A helical minibinder modelled against a Streptomyces SCP2 domain

The surface that the binder covered lay toward the C-terminal end of the target, an SCP2 domain-containing protein from Streptomyces. It was mostly helical, with aromatic and aliphatic side chains bordered by lysines, an arginine and an aspartate. The binder, a miniprotein of 66 residues, lay against it with its first and third helices. Every structure described here, and every gain, loss or absence of change, was estimated by computation and not measured.

The target sequence was: MAARTHDFRELRKLTEGRSAEEVEAAAVEACGGVDEVLDAVFTAYRDAFDPQRAGDAQGEFQFDVTTSAGTRQYTVAVGEGRCEARRGPGAPATAVTTVGLGNLLLMAAGEVTGFRLYGKKLLTTEGDLTAAIGFKDWFVFG

The starting binder sequence was: QLDKNEKKAIKIIQEKLQEEYKKAEKENPDNAKKLKRRFDRFMRKVRETREDVSFDEIIEEFERYI

This is the structural model for those sequences.
Amino acid sequence: MAARTHDFRELRKLTEGRSAEEVEAAAVEACGGVDEVLDAVFTAYRDAFDPQRAGDAQGEFQFDVTTSAGTRQYTVAVGEGRCEARRGPGAPATAVTTVGLGNLLLMAAGEVTGFRLYGKKLLTTEGDLTAAIGFKDWFVFG
Amino acid sequence: QLDKNEKKAIKIIQEKLQEEYKKAEKENPDNAKKLKRRFDRFMRKVRETREDVSFDEIIEEFERYI
């Protein structure tokens, strides 16, 4: 079980004014590894889930996150007013989004939109693109 | 100029803005006017992409009103 809030609030402070590469490096240093950063990020997504915004949304949203230490898979499962986050692939994935760790952090912090990353080809999505694009609206990062 | 994925993203943004406009029209007329202006500007940028406006410029126009 990943630590709930390990450094995500601190990770958001690291994003301001930095490139994706700088953000990834700083986050990895702060948390002690790419896996620790990813656990913090996806725990933060789970904890930020807003059932009212999601309504009756359902799906398995797989993220293939490219990092300096290789690609990692996480899935955010949404349904029945609940959100879970886990390592590994969707079962089955509603959408598979590929994005770099630094850009994931920038997006989660609100420094860049998923639309912008998609247009620059820094984020790609296979599967239900409409659901994947709507995904971010279900979360409120306080 | 726009690829298949970019066209899909633009259509989804268009639909999202139109849905927000319809909701606001009934609940908050001042916000509806703001959303109408955003929608009109977004659609103008989309129409201009056939000329020399890139996907990035369309997204910048959308983000200007977030």
């Amino acid at each position: 079980m990943a630590a709930r809030t390990h450094d995500f609030r601190e990770l958001r402070k690291l994003t301001e004014g930095r490139s994706a590469e700088e953000v990834e490096a700083a986050a990895v240093e702060a948390c002690g590894g790419v896996d620790e950063v990813l656990d913090a990020v996806f725990t933060a997504y789970r904890d930020a889930f807003d059932p009212q915004r999601a309504g009756d949304a359902q799906g398995e949203f797989q993220f293939d996150v490219t990092t300096s230490a290789g690609t990692r898979q996480y899935t955010v499962a949404v349904g029945e007013g609940r959100c879970e986050a886990r390592r590994g692939p969707g079962a089955p994935a509603t959408a598979v989004t590929t994005v770099g760790l630094g850009n994931l952090l920038l997006m989660a912090a609100g420094e860049v939109t998923g639309f912008r990353l998609y247009g620059k080809k820094l984020l790609t999505t296979e599967g239900d693109l409409t659901a994947a694009i709507g995904f971010k609206d279900w979360f409120v990062f306080g | 100029q726009l690829d298949k994925n970019e066209k899909k993203a633009i259509k989804i943004i268009q639909e999202k803005l139109q849905e927000e406009y319809k909701k606001a029209e009934k609940e908050n007329p001042d916000n509806a006017k703001k959303l109408k202006r955003r929608f009109d500007r977004f659609m103008r940028k989309v129409r201009e992409t056939r000329e020399d406006v890139s996907f990035d410029e369309i997204i910048e126009e959308f983000e200007r009103y977030i």

In the starting model, the binder's first helix placed Asn5 and Ala9 against Tyr118 of the target, Lys8 against Leu129, Ile12 against Leu129 and Ile133, and Ile13 against Phe115. Binder residues Asp3 and Glu6 formed salt bridges with the target's Lys121, and Lys16 formed one with Asp137. From the third helix, Phe55, Ile59 and Phe62 covered the target's Phe115, Arg116 and Gly119, while Asp56 paired with Lys120 and Glu63 with Arg116. In each trial a script mutated the best design so far, called the incumbent, and the variant was compared with it.

The first trial put leucine in place of Ile12, and the variant ranked far higher than the starting design. Isoleucine, on the binder's first helix, had rested on the target's Leu129 and Ile133; leucine kept these and also reached Phe115. The two side chains are equal in size, but leucine branches farther from the backbone and is more comfortable in a helix, which probably let it fit this hydrophobic patch more fully. The variant became the incumbent.

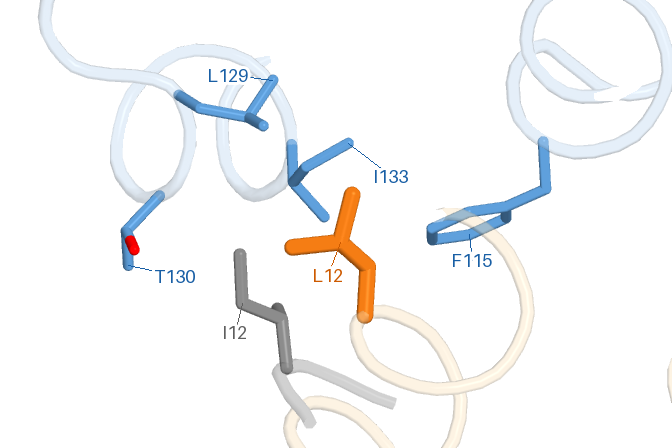
Leucine (orange) in place of the binder's Ile12 (gray), with target residues Phe115, Leu129, Thr130 and Ile133 in blue. In every panel, a dashed line is a polar contact in that particular model; a bond that most other predictions lack is treated as absent in the text.

Methionine in place of Lys8, together with threonine in place of Phe62, was predicted to be harmful. On the first helix, Lys8 had lain against the target's Tyr118, and methionine retained that contact while adding Leu129. On the third, Phe62 had packed against the target's Phe115, whereas threonine made no lasting contact, although the binder's Ile66 now met that ring. The loss of aromatic packing was a plausible cause, but the mutations were not separated. Neither was kept.

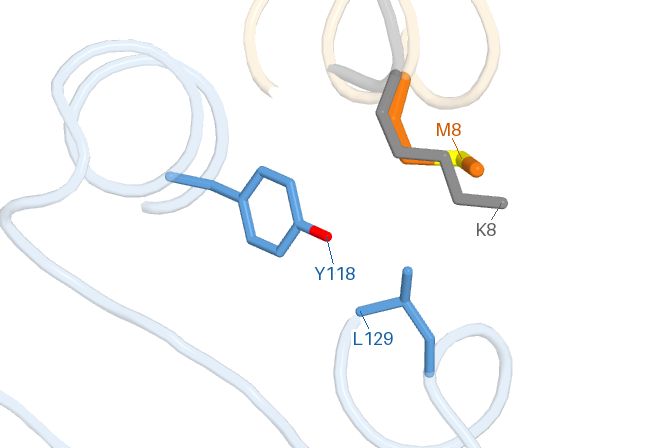
Methionine in place of Lys8, with the target's Tyr118 and Leu129.

Glutamine in place of Glu19 was predicted to be harmless, leaving the rank about where it was. The glutamate, farther along the first helix, had no stable partner on the target, and the glutamine only grazed Thr130. Elsewhere the binder's Asn5 lost its packing against Tyr118. Removing a charge at the margin of the interface seemed to matter little, and the incumbent was retained.

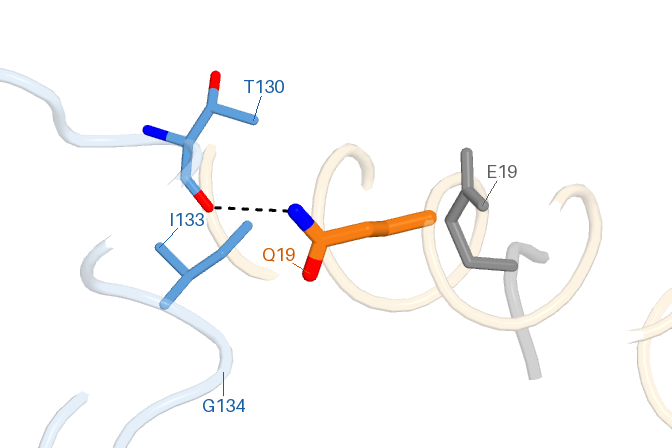
Glutamine in place of Glu19, with the target's Thr130, Ile133 and Gly134.

With threonine in place of Glu6, the design ranked far lower. In the incumbent this glutamate, near the start of the first helix, lay against the target's Gly119. The variant could not be placed on the target with confidence, so its contacts were unknown. Threonine is shorter, uncharged and less suited to a helix, and any of these differences might have contributed.

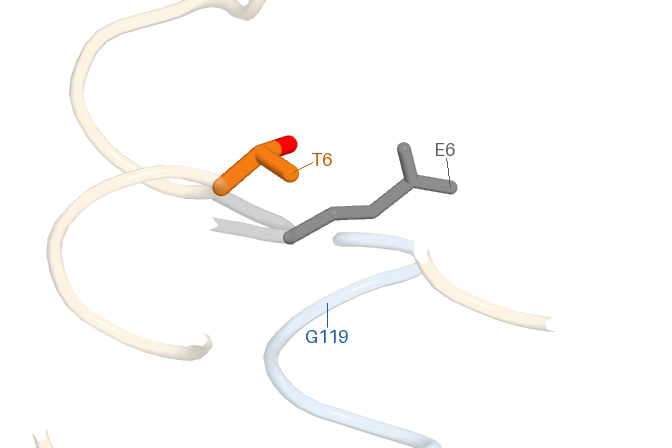
Threonine in place of Glu6, with the target's Gly119.

Arginine in place of Glu6 was predicted to be very harmful as well. Again the packing on Gly119 gave way to an uncertain binding arrangement, this time with a long side chain that favors helices. What both replacements lacked was negative charge. Since the target's Gly119 is followed by Lys120 and Lys121, and Glu6 had paired with the latter in the starting model, attraction to this basic stretch was a reasonable explanation.

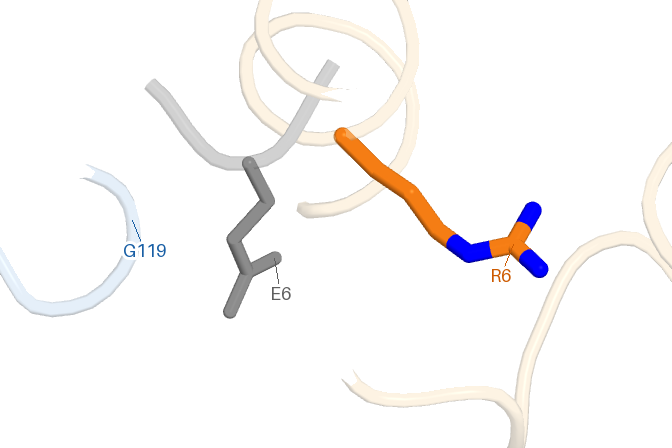
Arginine in place of Glu6, overlaid on the incumbent's pose, with the target's Gly119.

The next trial, histidine in place of Asn5, lowered the rank. The binder's asparagine had formed a hydrogen bond to the backbone of the target's Tyr118 and packed against Tyr118, Gly119 and Lys121. Histidine kept only the contact with Lys121. Its ring was perhaps too bulky to settle where the first helix approached the target's backbone.

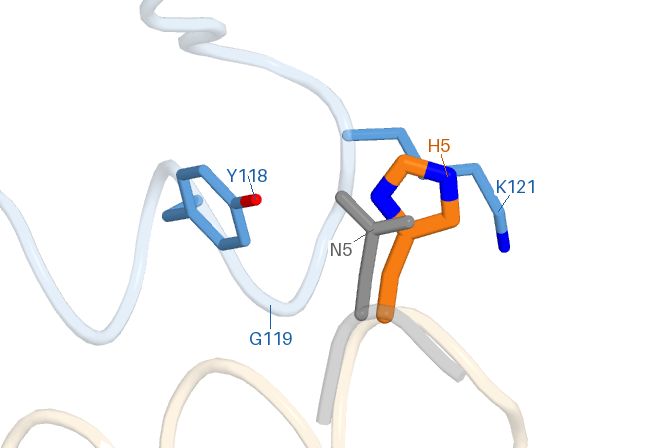
Histidine in place of Asn5, with the target's Tyr118, Gly119 and Lys121.

Threonine in place of Asn5 made no appreciable difference to the rank. It gave up the backbone hydrogen bond but preserved the packing against Tyr118, Gly119 and Lys121, and the binder's Phe55 gained a contact with Lys120. The hydrogen bond therefore appeared dispensable when a compact side chain filled the space. With no improvement, the incumbent stood.

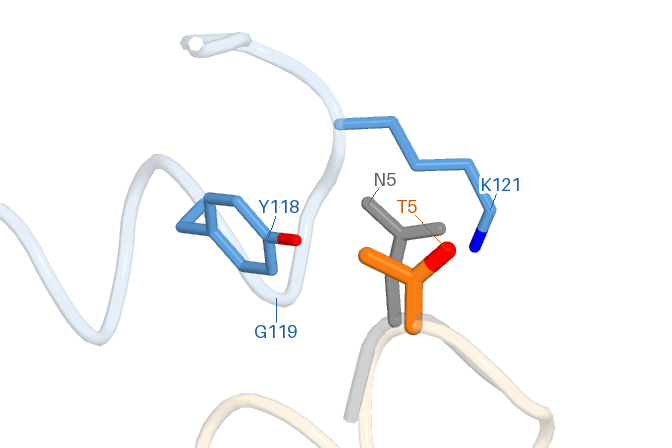
Threonine in place of Asn5, with the target's Tyr118, Gly119 and Lys121.

When asparagine was put in place of Leu12, the variant ranked far below the incumbent. Leucine had nestled among the target's Phe115, Leu129 and Ile133, and no reliable model of the complex emerged without it. Asparagine has a similar outline but ends in a polar amide, which would have to shed water and would find no hydrogen-bonding partner among those side chains. The position evidently needed hydrophobic character as well as shape.

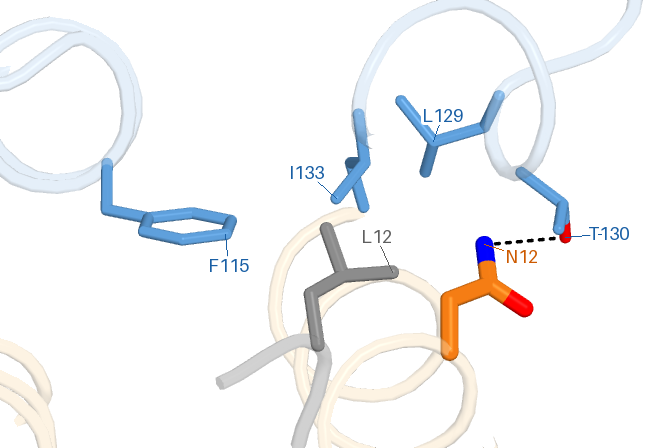
Asparagine in place of Leu12, with the target's Phe115, Leu129, Thr130 and Ile133.

Tyrosine in place of Asp56 was predicted to be strongly harmful. From the binder's third helix, the aspartate had formed salt bridges with the target's Arg116 and Lys120, while the position of the tyrosine variant on the target remained unresolved. A large neutral ring cannot supply such charge pairing and may also have crowded the site.

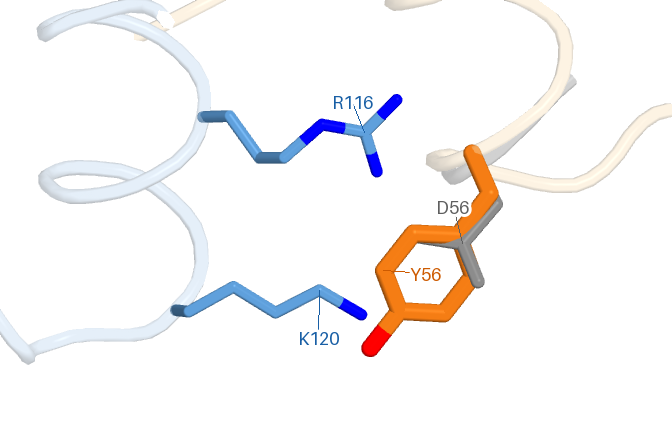
Tyrosine in place of Asp56, overlaid on the incumbent's pose, with the target's Arg116 and Lys120.

A variant with glutamine in place of Asn5 ranked lower than the incumbent. Glutamine reproduced both the hydrogen bond to the backbone of Tyr118 and the packing against Tyr118, Gly119 and Lys121, and the binder's Leu12 additionally reached Tyr118. The contacts thus did not explain the decline. Taken with histidine and threonine, however, the result suggested that side chains larger than asparagine were poorly accommodated here.

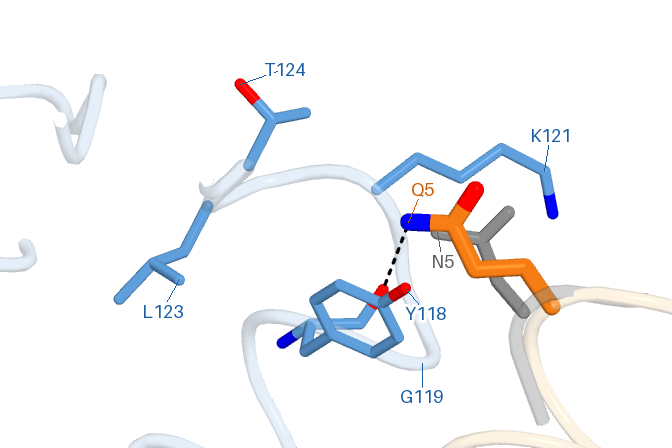
Glutamine in place of Asn5, with the target's Tyr118, Gly119, Lys121, Leu123 and Thr124.

Methionine in place of Leu12 was predicted to be essentially neutral. It maintained leucine's contacts with the target's Phe115 and Ile133 and exchanged Leu129 for Tyr118. The patch seemed to accept either of these hydrophobic side chains, which both lack the branch next to the backbone that isoleucine has. Leucine stayed in the incumbent.

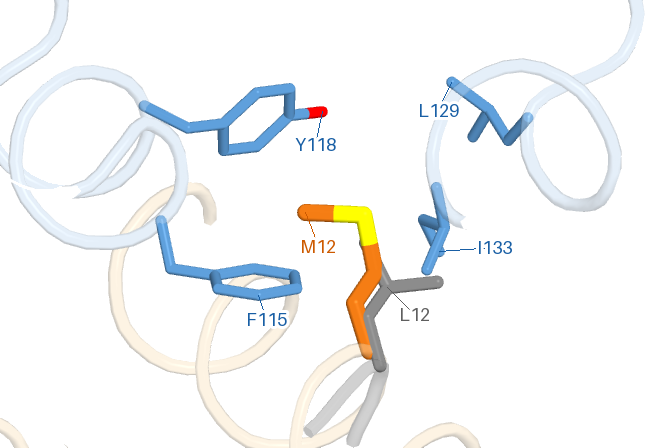
Methionine in place of Leu12, with the target's Phe115, Tyr118, Leu129 and Ile133.

At the neighboring position, methionine in place of Ile13 brought the rank down. Both side chains packed against the target's Phe115, but in the variant the binder's Asp56 lost its salt bridge with Arg116. The longer, more flexible methionine may have altered how the first and third helices sat together on the target, although that link was uncertain. Ile13 was retained.

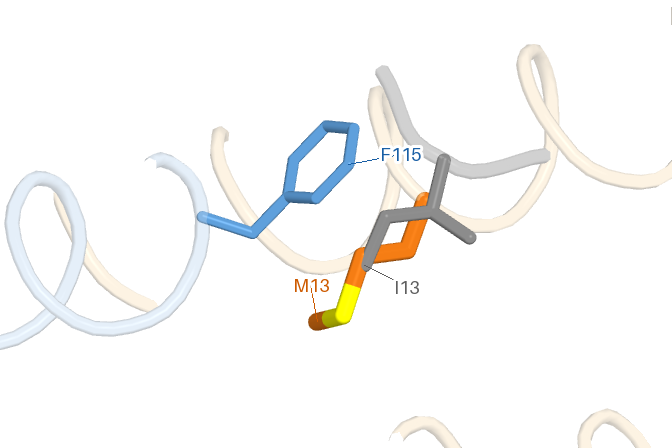
Methionine in place of Ile13, with the target's Phe115.

Valine in place of Asn5, combined with glutamine in place of Glu19, was predicted to be helpful. Valine packed against the target's Tyr118 and Lys121, without the backbone hydrogen bond or the Gly119 contact of asparagine. Gln19 lay against Ile133, where glutamate had made no lasting contact. Between these positions, the binder's Leu12 gained Tyr118 and its Glu15 packed against and hydrogen-bonded to Thr130, while Glu6 eased away from Gly119.

Valine fitted the apparent preference for a compact residue at position 5, and its nonpolar surface would suit a tyrosine ring. Gln19 had been neutral by itself, but valine was never tested alone, so the gain could have come from valine or from the combination. Both mutations passed into the new incumbent.

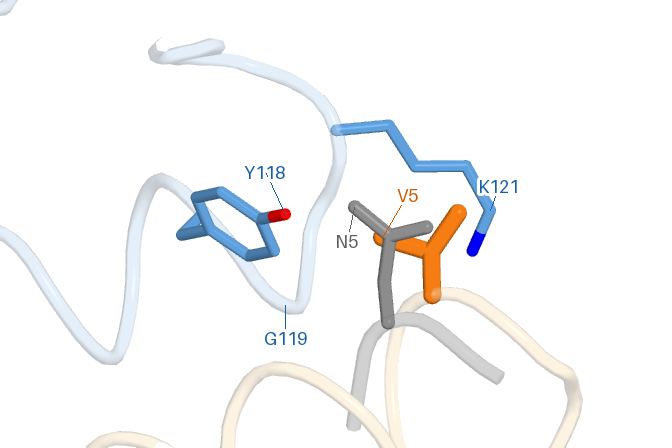
Valine in place of Asn5, with the target's Tyr118, Gly119 and Lys121.

Leucine in place of Glu6 sent the rank down sharply. The glutamate now only brushed the target's Gly119 and Lys121, yet the complex could not be modelled confidently once it was replaced. Such light contacts did not account for so large an effect. Polar, basic and hydrophobic replacements had all fared similarly, which supported the inference that the negative charge mattered even without a persistent salt bridge.

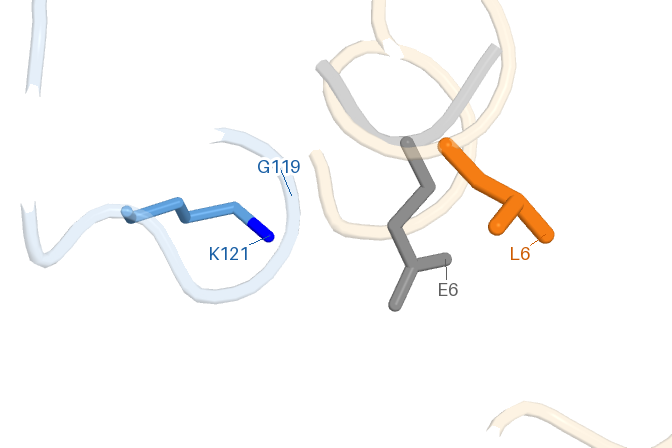
Leucine in place of Glu6, overlaid on the incumbent's pose, with the target's Gly119 and Lys121.

Tyrosine in place of Ala9 and arginine in place of Glu15, introduced together on the first helix, were predicted to be very harmful. Ala9 had lightly touched the target's Phe115, Tyr118 and Gly119, and Glu15 had packed against Thr130 and Ile133 with a hydrogen bond to the threonine. The variant yielded no dependable placement. Tyrosine may have been too large for the space above alanine, and arginine may have disrupted the hydrogen bond, but their effects could not be told apart.

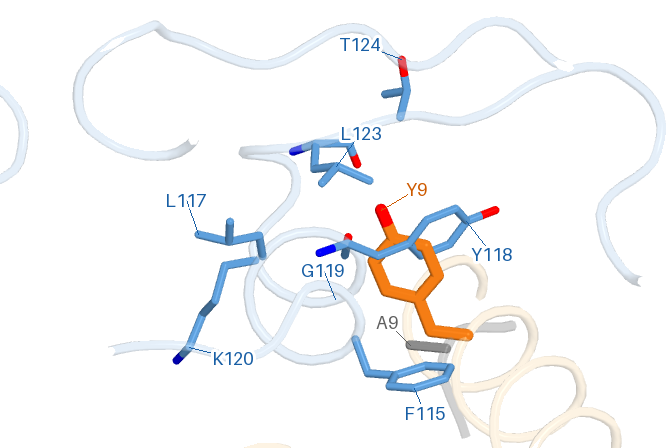
Tyrosine in place of Ala9, overlaid on the incumbent's pose, with the target's Phe115, Leu117, Tyr118, Gly119, Lys120, Leu123 and Thr124.

Aspartate in place of Asn28 left the rank virtually unchanged. This residue sat in a binder loop, and neither side chain engaged the target. An added charge so far from the interface appeared harmless, and the mutation was not adopted.

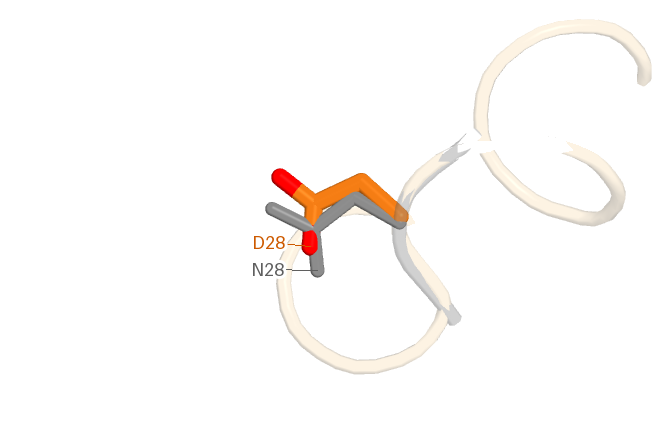
Aspartate in place of Asn28, with no target residue near enough to be drawn.

With proline in place of Glu61, the design ranked higher and became the incumbent. Neither residue, on the third helix, made a stable contact with the target, but the surrounding interface shifted. The binder's Asp56 and Glu63 gained packing against Arg116 and Glu6 returned to Gly119, while Ile59 and Phe62 left Phe115. Proline lacks the backbone amide hydrogen and tends to bend a helix, so it may have redirected this one toward Arg116. The explanation was tentative, since contacts were lost as well as gained.

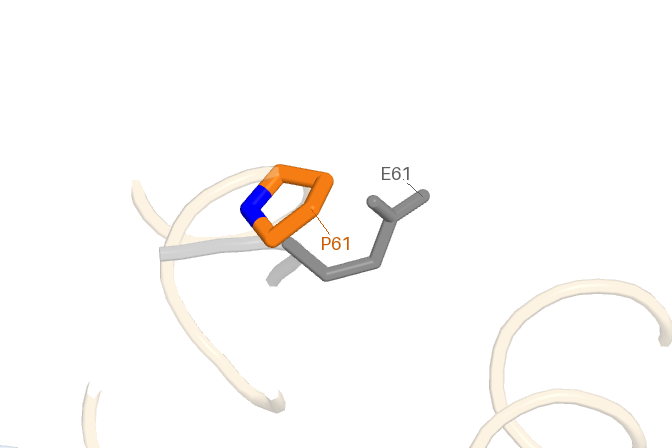
Proline in place of Glu61, with no target residue near enough to be drawn.

This design was the best overall, carrying Val5, Leu12, Gln19 and Pro61. It ranked far above the starting design, and its interface was predicted with confidence.

Its sequence was: QLDKVEKKAIKLIQEKLQQEYKKAEKENPDNAKKLKRRFDRFMRKVRETREDVSFDEIIEPFERYI

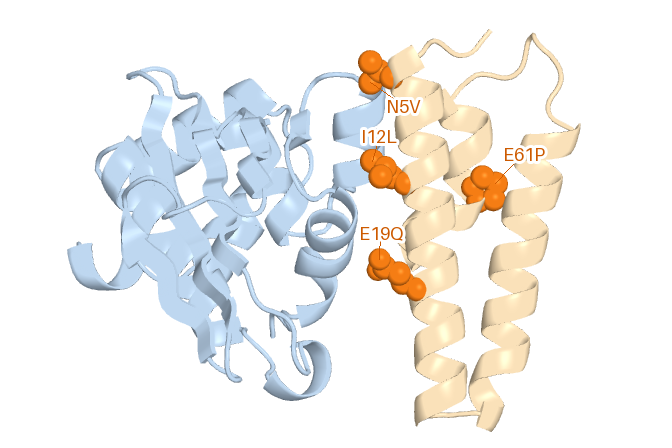
The final complex, with the target in pale blue, the binder in pale orange and the side chains that differ from the start as orange spheres.

Taken together, the predictions favored a binder with a hydrophobic anchor flanked by acidic residues. The anchor was position 12, where leucine, or about equally methionine, covered the target patch formed by Phe115, Tyr118, Leu129 and Ile133. Beside it, isoleucine was preferred to methionine at binder position 13, against Phe115. Position 5 called for a compact side chain against Tyr118 and Lys121, with valine present in the best design. Glutamate at position 6 and aspartate at position 56 suited the target's basic stretch of Arg116, Lys120 and Lys121. The binder's Asp3, Lys16 and Glu63 supplied further salt bridges, though these were never varied.

The predictions argued against asparagine or a return to isoleucine at position 12, larger residues at position 5, and replacement of the acids at positions 6 and 56. Ala9, Glu15 and Phe62 were changed only within unfavorable pairs, so the case for keeping each was weaker. The favorable proline at position 61 suggested that the shape of the third helix also counted, but gave no general reason to put proline into helices.